The binder, a nanobody, covered the exposed face of one helix and an adjoining loop and strand on an antibiotic biosynthesis monooxygenase from Streptomyces. This surface ran from acidic side chains at one end of the helix to small and aliphatic ones at the other.

Target sequence: MIIVHGTTHVAPESRDAFLEEAKGTIALSLAEAGCMAYTCSEDITRPGTFHWIEEWADLETFNAHADAAHHLDFIRALADSTRIIRSAPPSGTYFDAEPLDAQRRAAMGFSISSAPGHIPS

Starting nanobody: QVQLQESGGGLVQPGGSLRLSCAASGDISNALLLGWYRQSPGKQRELVATIVNGRPRIHVYSVKGRFTISRENAKNAWYLQMNSLKPEDTGVYYCHAIFGPYSKSWGQGTQVTVSS

The predicted pose of the binder on its target:
Amino acid sequence: MIIVHGTTHVAPESRDAFLEEAKGTIALSLAEAGCMAYTCSEDITRPGTFHWIEEWADLETFNAHADAAHHLDFIRALADSTRIIRSAPPSGTYFDAEPLDAQRRAAMGFSISSAPGHIPS
Amino acid sequence: QVQLQESGGGLVQPGGSLRLSCAASGDISNALLLGWYRQSPGKQRELVATIVNGRPRIHVYSVKGRFTISRENAKNAWYLQMNSLKPEDTGVYYCHAIFGPYSKSWGQGTQVTVSS
Repeated sequence: MIIVHGTTHVAPESRDAFLEEAKGTIALSLAEAGCMAYTCSEDITRPGTFHWIEEWADLETFNAHADAAHHLDFIRALADSTRIIRSAPPSGTYFDAEPLDAQRRAAMGFSISSAPGHIPS
Repeated sequence: QVQLQESGGGLVQPGGSLRLSCAASGDISNALLLGWYRQSPGKQRELVATIVNGRPRIHVYSVKGRFTISRENAKNAWYLQMNSLKPEDTGVYYCHAIFGPYSKSWGQGTQVTVSS
């Protein structure tokens, strides 16, 4: 599984335009083959900062997404905005990983307070 | 889990029209995407039309100006109006809805055949 963590910094005056464009690309990305997750969340400690989480079944499906017209159009919309500050780096952090199930977590020695549904401190 | 059912497929002559309907078992007003896909014989499934953020879009160049997607929230339904049908439009048409990253639904498909 390919996992992508990205960050976008958006000027206050560009927020509504950004939200509209982001919702569109999220919907179209979720419609792509191999898209397991595609989300954008505002950082409650840094208003105007948005975190992206993407999960792709494999590299082939991620590469197809990277070349998709709607994705390229979204990237261009961000580039053409004088009010949107791109995160540095503009590319996300990439992981090749699989979810750990409960049996595997127990074998590794995870505490029960780290189980799914626990709010990290 | 929202269930989807297509209707309105069938056999039609070239130049004819069909209206496909997708009925959902639940509320569609909060859908991120409502869509239609098709699978032509010997080809992979392709995205034909979507409604995203209230905006309809046609994704297949050869059907632009001939196909229109619309929605009716009160009936939990959306439609594909297909005009000026050509033999190349033959295939199985699927409706699709996305409500979130873990909430996606497909219909079972309806056959559209365009032949003299």

All structures and outcomes were computed by a model, and none was measured. Residues are numbered sequentially along each chain, without an antibody numbering scheme.

In the starting model, binder L33 (CDR1), V52 (CDR2) and I98 (CDR3) formed a nonpolar patch over target G24, A27, L28, L30 and A31. At one end, binder N53 and R55 engaged target E20. At the other, binder Y37 and K104 made hydrogen bonds to the target backbone. Each variant was built on the running best and compared with it.

The first variant combined P101S and K104P in CDR3. P101 had grazed target L30, Y38 and T39, while K104 had rested against L30 and hydrogen-bonded to the backbone of L30 and C35. Predicted engagement of the target waned sharply, and no reliable pose emerged. Proline cannot donate those hydrogen bonds, and moving it may have reshaped the loop, but the two effects were not separable.

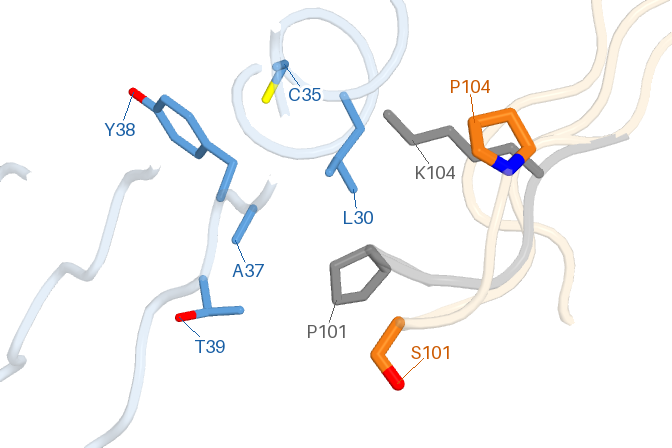
P101S and K104P overlaid on the earlier pose near target L30, C35, Y38 and T39, with old side chains gray, new ones orange and target residues blue. Here and below, any dashes link polar atoms that lie close in one sampled model; the description keeps to bonds found in a majority of the models.

L32F enlarged a CDR1 leucine that had only brushed target A27 and L30. The predicted outcome was a large loss. The model could not place the binder with confidence, possibly because a rigid ring fitted poorly beside the helix.

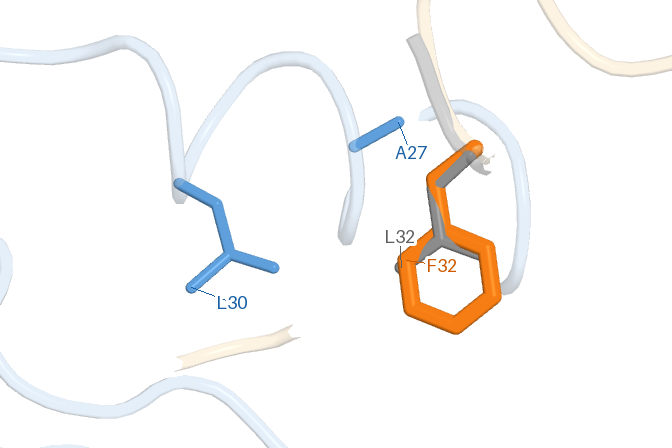
L32F with target A27 and L30.

L33V shortened the neighboring leucine, which had lain against target A27. The sequence containing it was predicted to bind far more loosely and had no dependable pose. Valine, branched close to the backbone, probably lacked the reach to cover a target side chain as small as alanine.

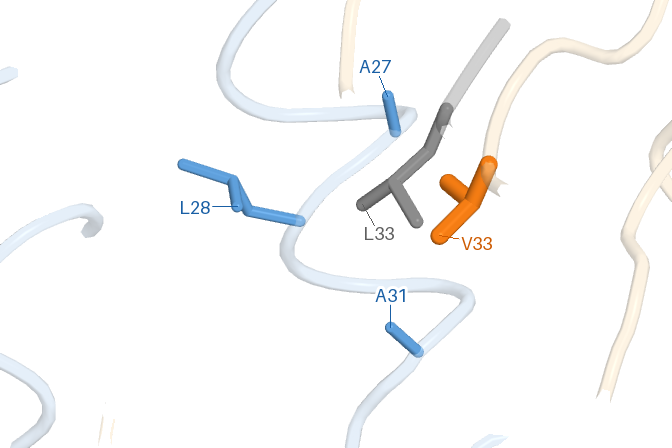
L33V with target A27, L28 and A31.

I98A trimmed the CDR3 isoleucine that had covered target L30 and A31. Per the model, binding moved steeply downward. No credible complex formed, consistent with the removal of much of one side of the nonpolar patch.

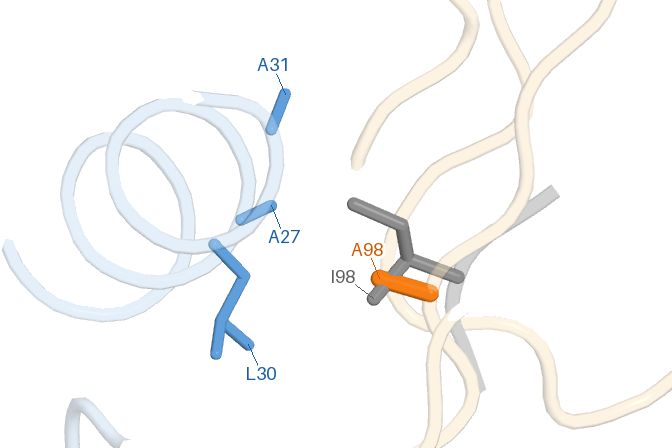
I98A with target A27, L30 and A31.

G100D replaced a CDR3 glycine that had made only glancing contact with target L30. It probably improved binding, according to the model, and became the running best. D100 had no steady target contact, and both the salt bridge from binder R55 to target E20 and the hydrogen bond from binder K104 to target L30 disappeared. The contacts did not explain the gain, although replacing glycine may have steadied the loop.

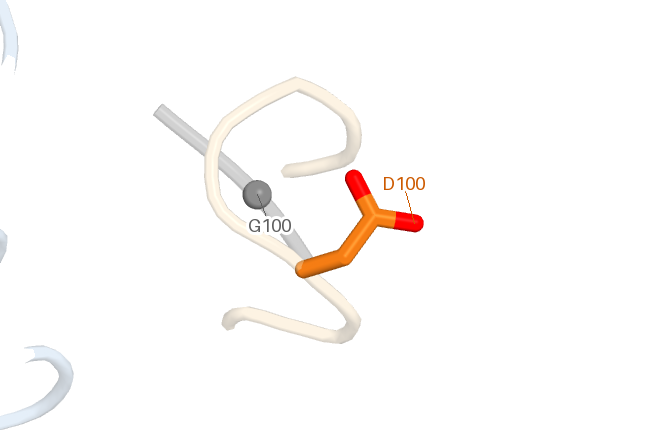
G100D, with no target residue close enough to be drawn.

L33F placed a ring where leucine now met target A27 and L28. It was predicted to reduce affinity relative to the running best. F33 kept both contacts and reached target A31, while binder K104 regained its contacts with target L30 and C35. The added contacts thus brought no benefit, perhaps because the ring matched the helix surface less well than leucine did.

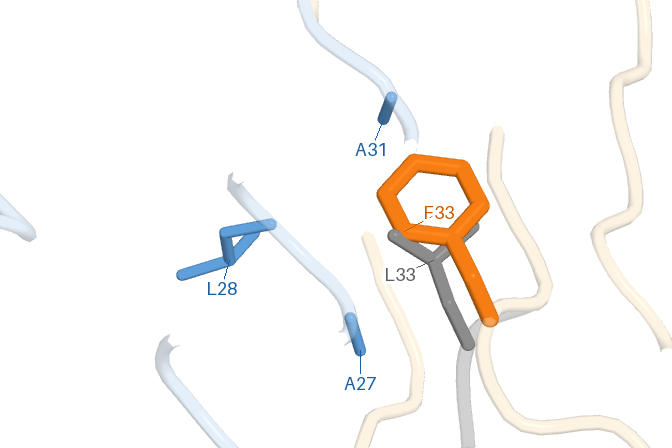
L33F with target A27, L28 and A31.

N53K altered a CDR2 asparagine that had hydrogen-bonded to the backbone of target E20. Modelled engagement intensified, and the substitution was carried forward alongside G100D. K53 lay along E20, and binder Y102 settled against target T39. A long, positively charged side chain plausibly suited the acidic end of the helix, where E20 and E21 sit together.

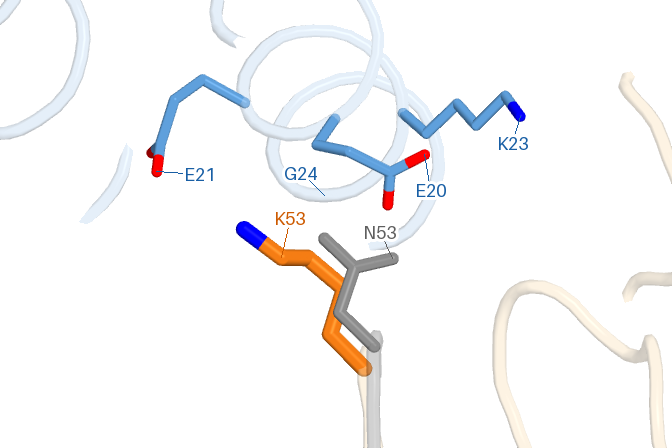
N53K with target E20, E21, K23 and G24.

L32D put a carboxylate in place of a leucine that, in the running best, leaned on target K23. The outcome for predicted engagement was a heavy loss, with no trustworthy pose. A favorable charge pair might have been expected, but leucine may have been serving as nonpolar cover for the lysine's hydrocarbon stem.

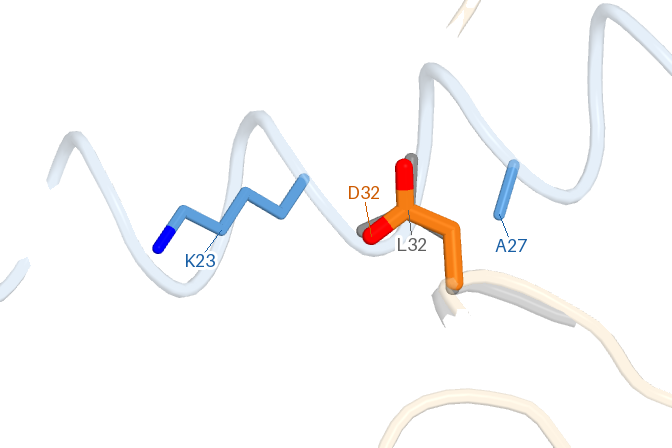
L32D overlaid on the earlier pose near target K23 and A27.

I98V removed a single carbon from the side chain contacting target L30. The resulting sequence was expected to bind much more loosely, and its placement was uncertain. Taken with I98A, this suggested that the contact required the full length of isoleucine.

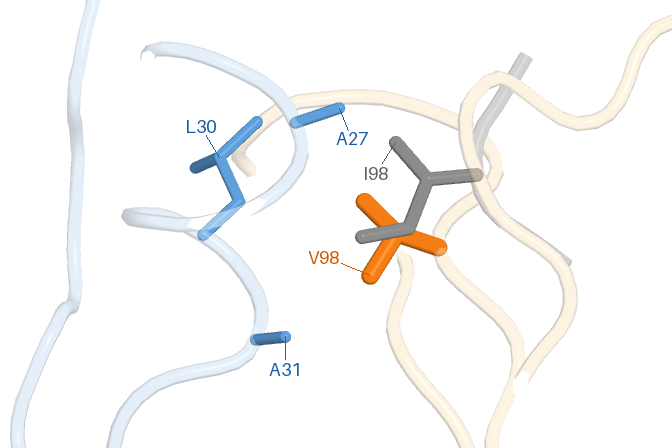
I98V with target A27, L30 and A31.

L32G and L33R together replaced the CDR1 leucines that had contacted target K23 (from L32) and A27 and L28 (from L33). Modelled binding moved far downward, and no convincing pose remained. Either the missing side chain at 32 or a charge facing the nonpolar helix surface at 33 could have been responsible.

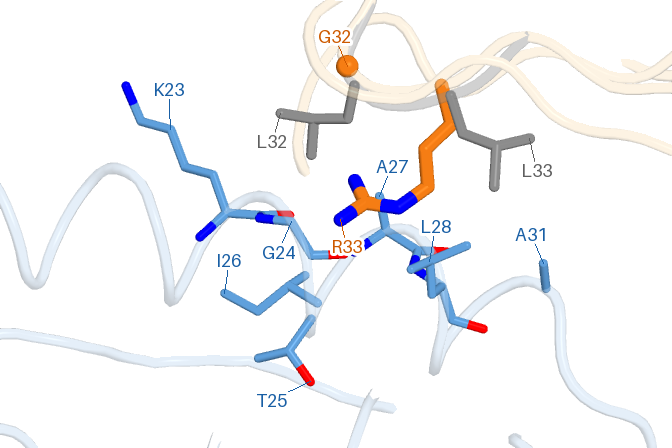
L32G and L33R overlaid on the earlier pose near target K23, A27, L28 and A31.

S103D and K104R were introduced together in CDR3, where S103 had no steady target contact and K104 now only skimmed target L30. The pair probably improved binding in the model's estimate, and both joined the running best. D103 made no lasting contact, R104 lightly touched target L30, C35 and M36, and framework residue Y37 of the binder closed against target A31. Better seating at this end of the helix may have contributed, but neither substitution could be credited alone.

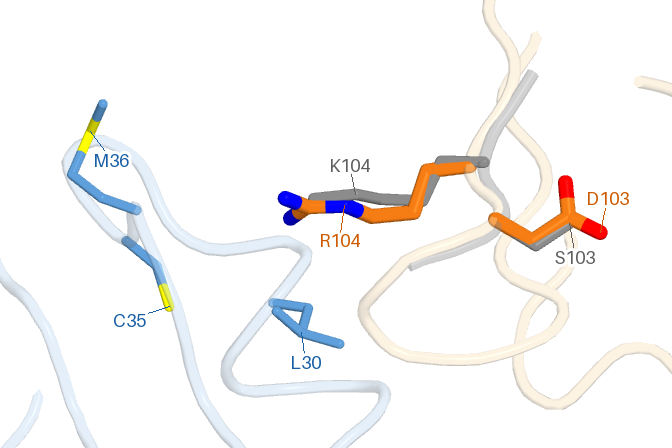
S103D and K104R with target L30, C35 and M36.

T50G removed a CDR2 side chain that had marginal contact with target L28. It was predicted to reduce affinity greatly. Although binder R104 moved against target L30, binder L33 lost target L28, V52 lost A27, and K53 lost a salt bridge that it had by then formed with E21. Threonine therefore appeared to support the neighboring residues that held the helix.

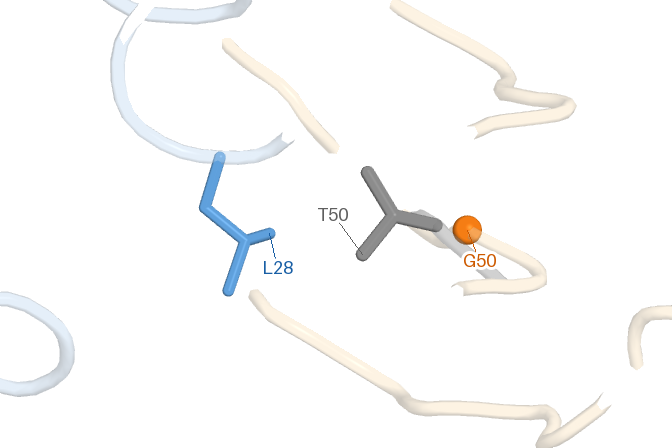
T50G with target L28.

K53H replaced the lysine, which in the running best lay along target E20, hydrogen-bonded to its backbone and paired with E21. Predicted engagement waned. H53 retained only the hydrogen bond, and binder V52 lost contact with target A27. Histidine, shorter and mostly uncharged, was probably unable to serve both glutamates.

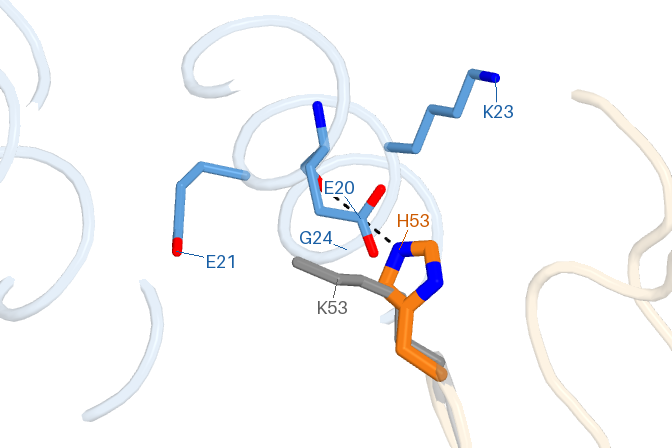
K53H with target E20, E21, K23 and G24.

K53A and Y102T changed the same lysine, with its contacts to target E20 and E21, and the CDR3 tyrosine resting on target T39. The computed outcome was a large loss. Neither new residue kept a steady target contact. Shortening both side chains likely released opposite edges of the interface, in unknown proportions.

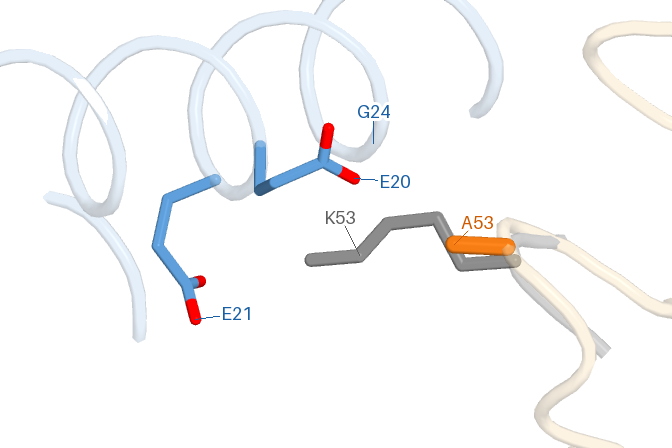
K53A with target E20, E21 and G24.

L33W and I98Y brought large aromatic groups to the positions that had contacted target A27 and L28 (from L33) and L30 (from I98). This sequence was predicted to bind far more loosely and yielded no reliable complex. Crowding at the center of the interface was a plausible cause, though it could not be assigned to either ring.

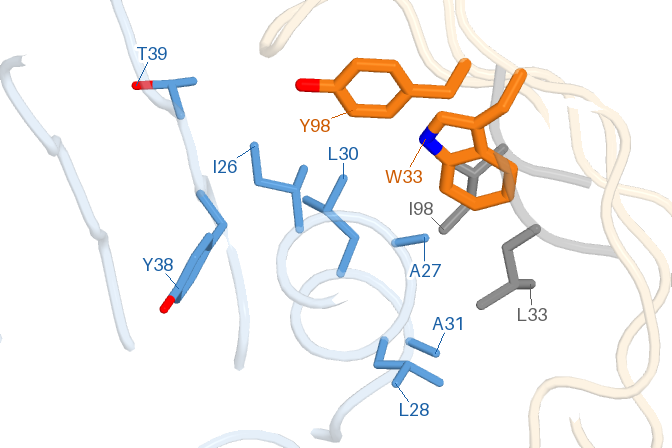
L33W and I98Y with target A27, L28, L30 and A31.

V52E and Y102S replaced the valine spanning target G24, A27 and L28 and the tyrosine against target T39. Per the model, binding fell steeply, leaving no well-defined pose. A carboxylate would be costly to bury on that nonpolar patch, close to the target's glutamates, but loss of the tyrosine ring may also have mattered.

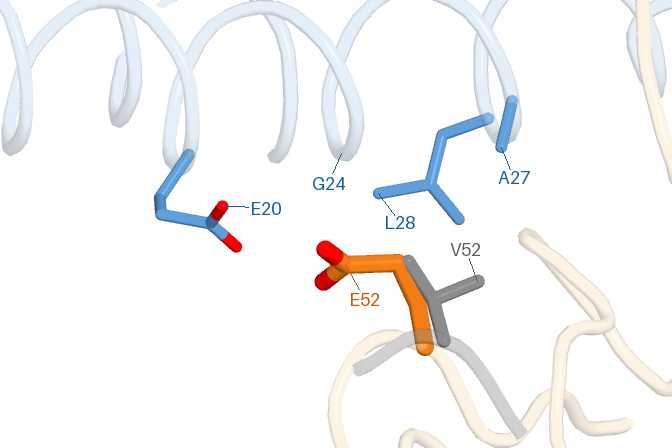
V52E with target E20, G24, A27 and L28.

P101K exchanged the CDR3 proline, by now seated against target L30 and T39, for a flexible, charged residue. It probably impaired binding severely, as the model found no dependable pose. Proline may have both fixed the turn of the loop and supplied a compact nonpolar contact, a reading consistent with the earlier variant containing P101S.

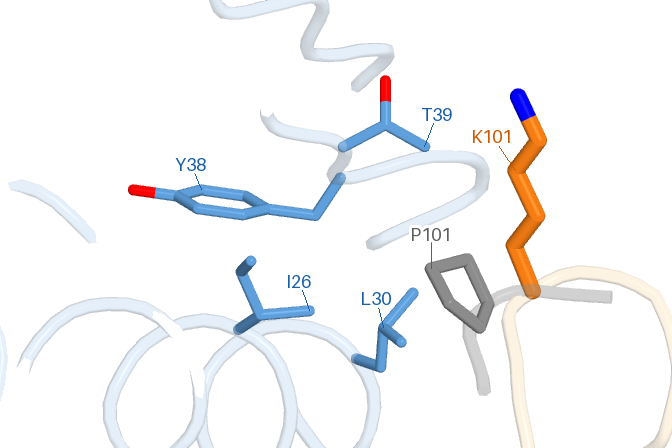
P101K with target I26, L30, Y38 and T39.

The best design overall carried N53K, G100D, S103D and K104R. It was predicted to bind far better than the starting nanobody, with moderate confidence in the modelled interface.

Final nanobody: QVQLQESGGGLVQPGGSLRLSCAASGDISNALLLGWYRQSPGKQRELVATIVKGRPRIHVYSVKGRFTISRENAKNAWYLQMNSLKPEDTGVYYCHAIFDPYDRSWGQGTQVTVSS

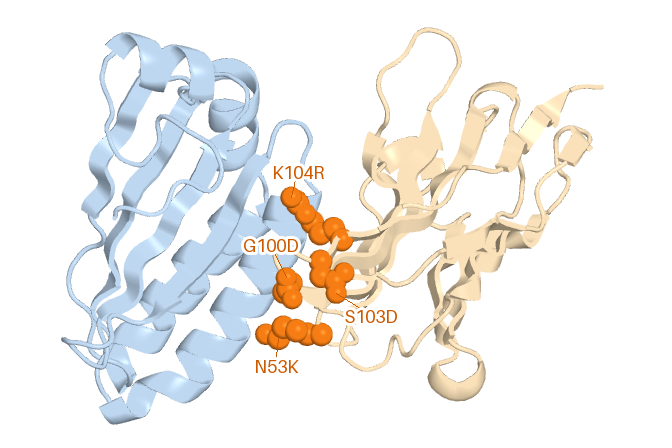
The whole final complex, with the target pale blue, the binder pale orange and the side chains that differ from the start as orange spheres.

Overall, the predictions favored medium-sized aliphatic side chains over the middle of the helix: binder L33 against target A27 and L28, V52 across G24, A27 and L28, and I98 against L30. At the acidic end they favored lysine at binder position 53 over asparagine or histidine, with the reach and charge to engage target E20 and E21. The remaining contacts came from binder P101 on target L30 and T39, Y102 on T39, R57 on L28, and Y37, which lay against A31 and hydrogen-bonded to its backbone. Binder L32 and T50 were best retained despite their modest contacts, while the favored CDR3 substitutions (G100D, and S103D with K104R) made little direct contact themselves. The changes to avoid, by these predictions, were shortening or enlarging the central aliphatic residues, replacing P101 and, on the evidence of paired substitutions only, placing charges against the nonpolar face of the helix or shrinking Y102.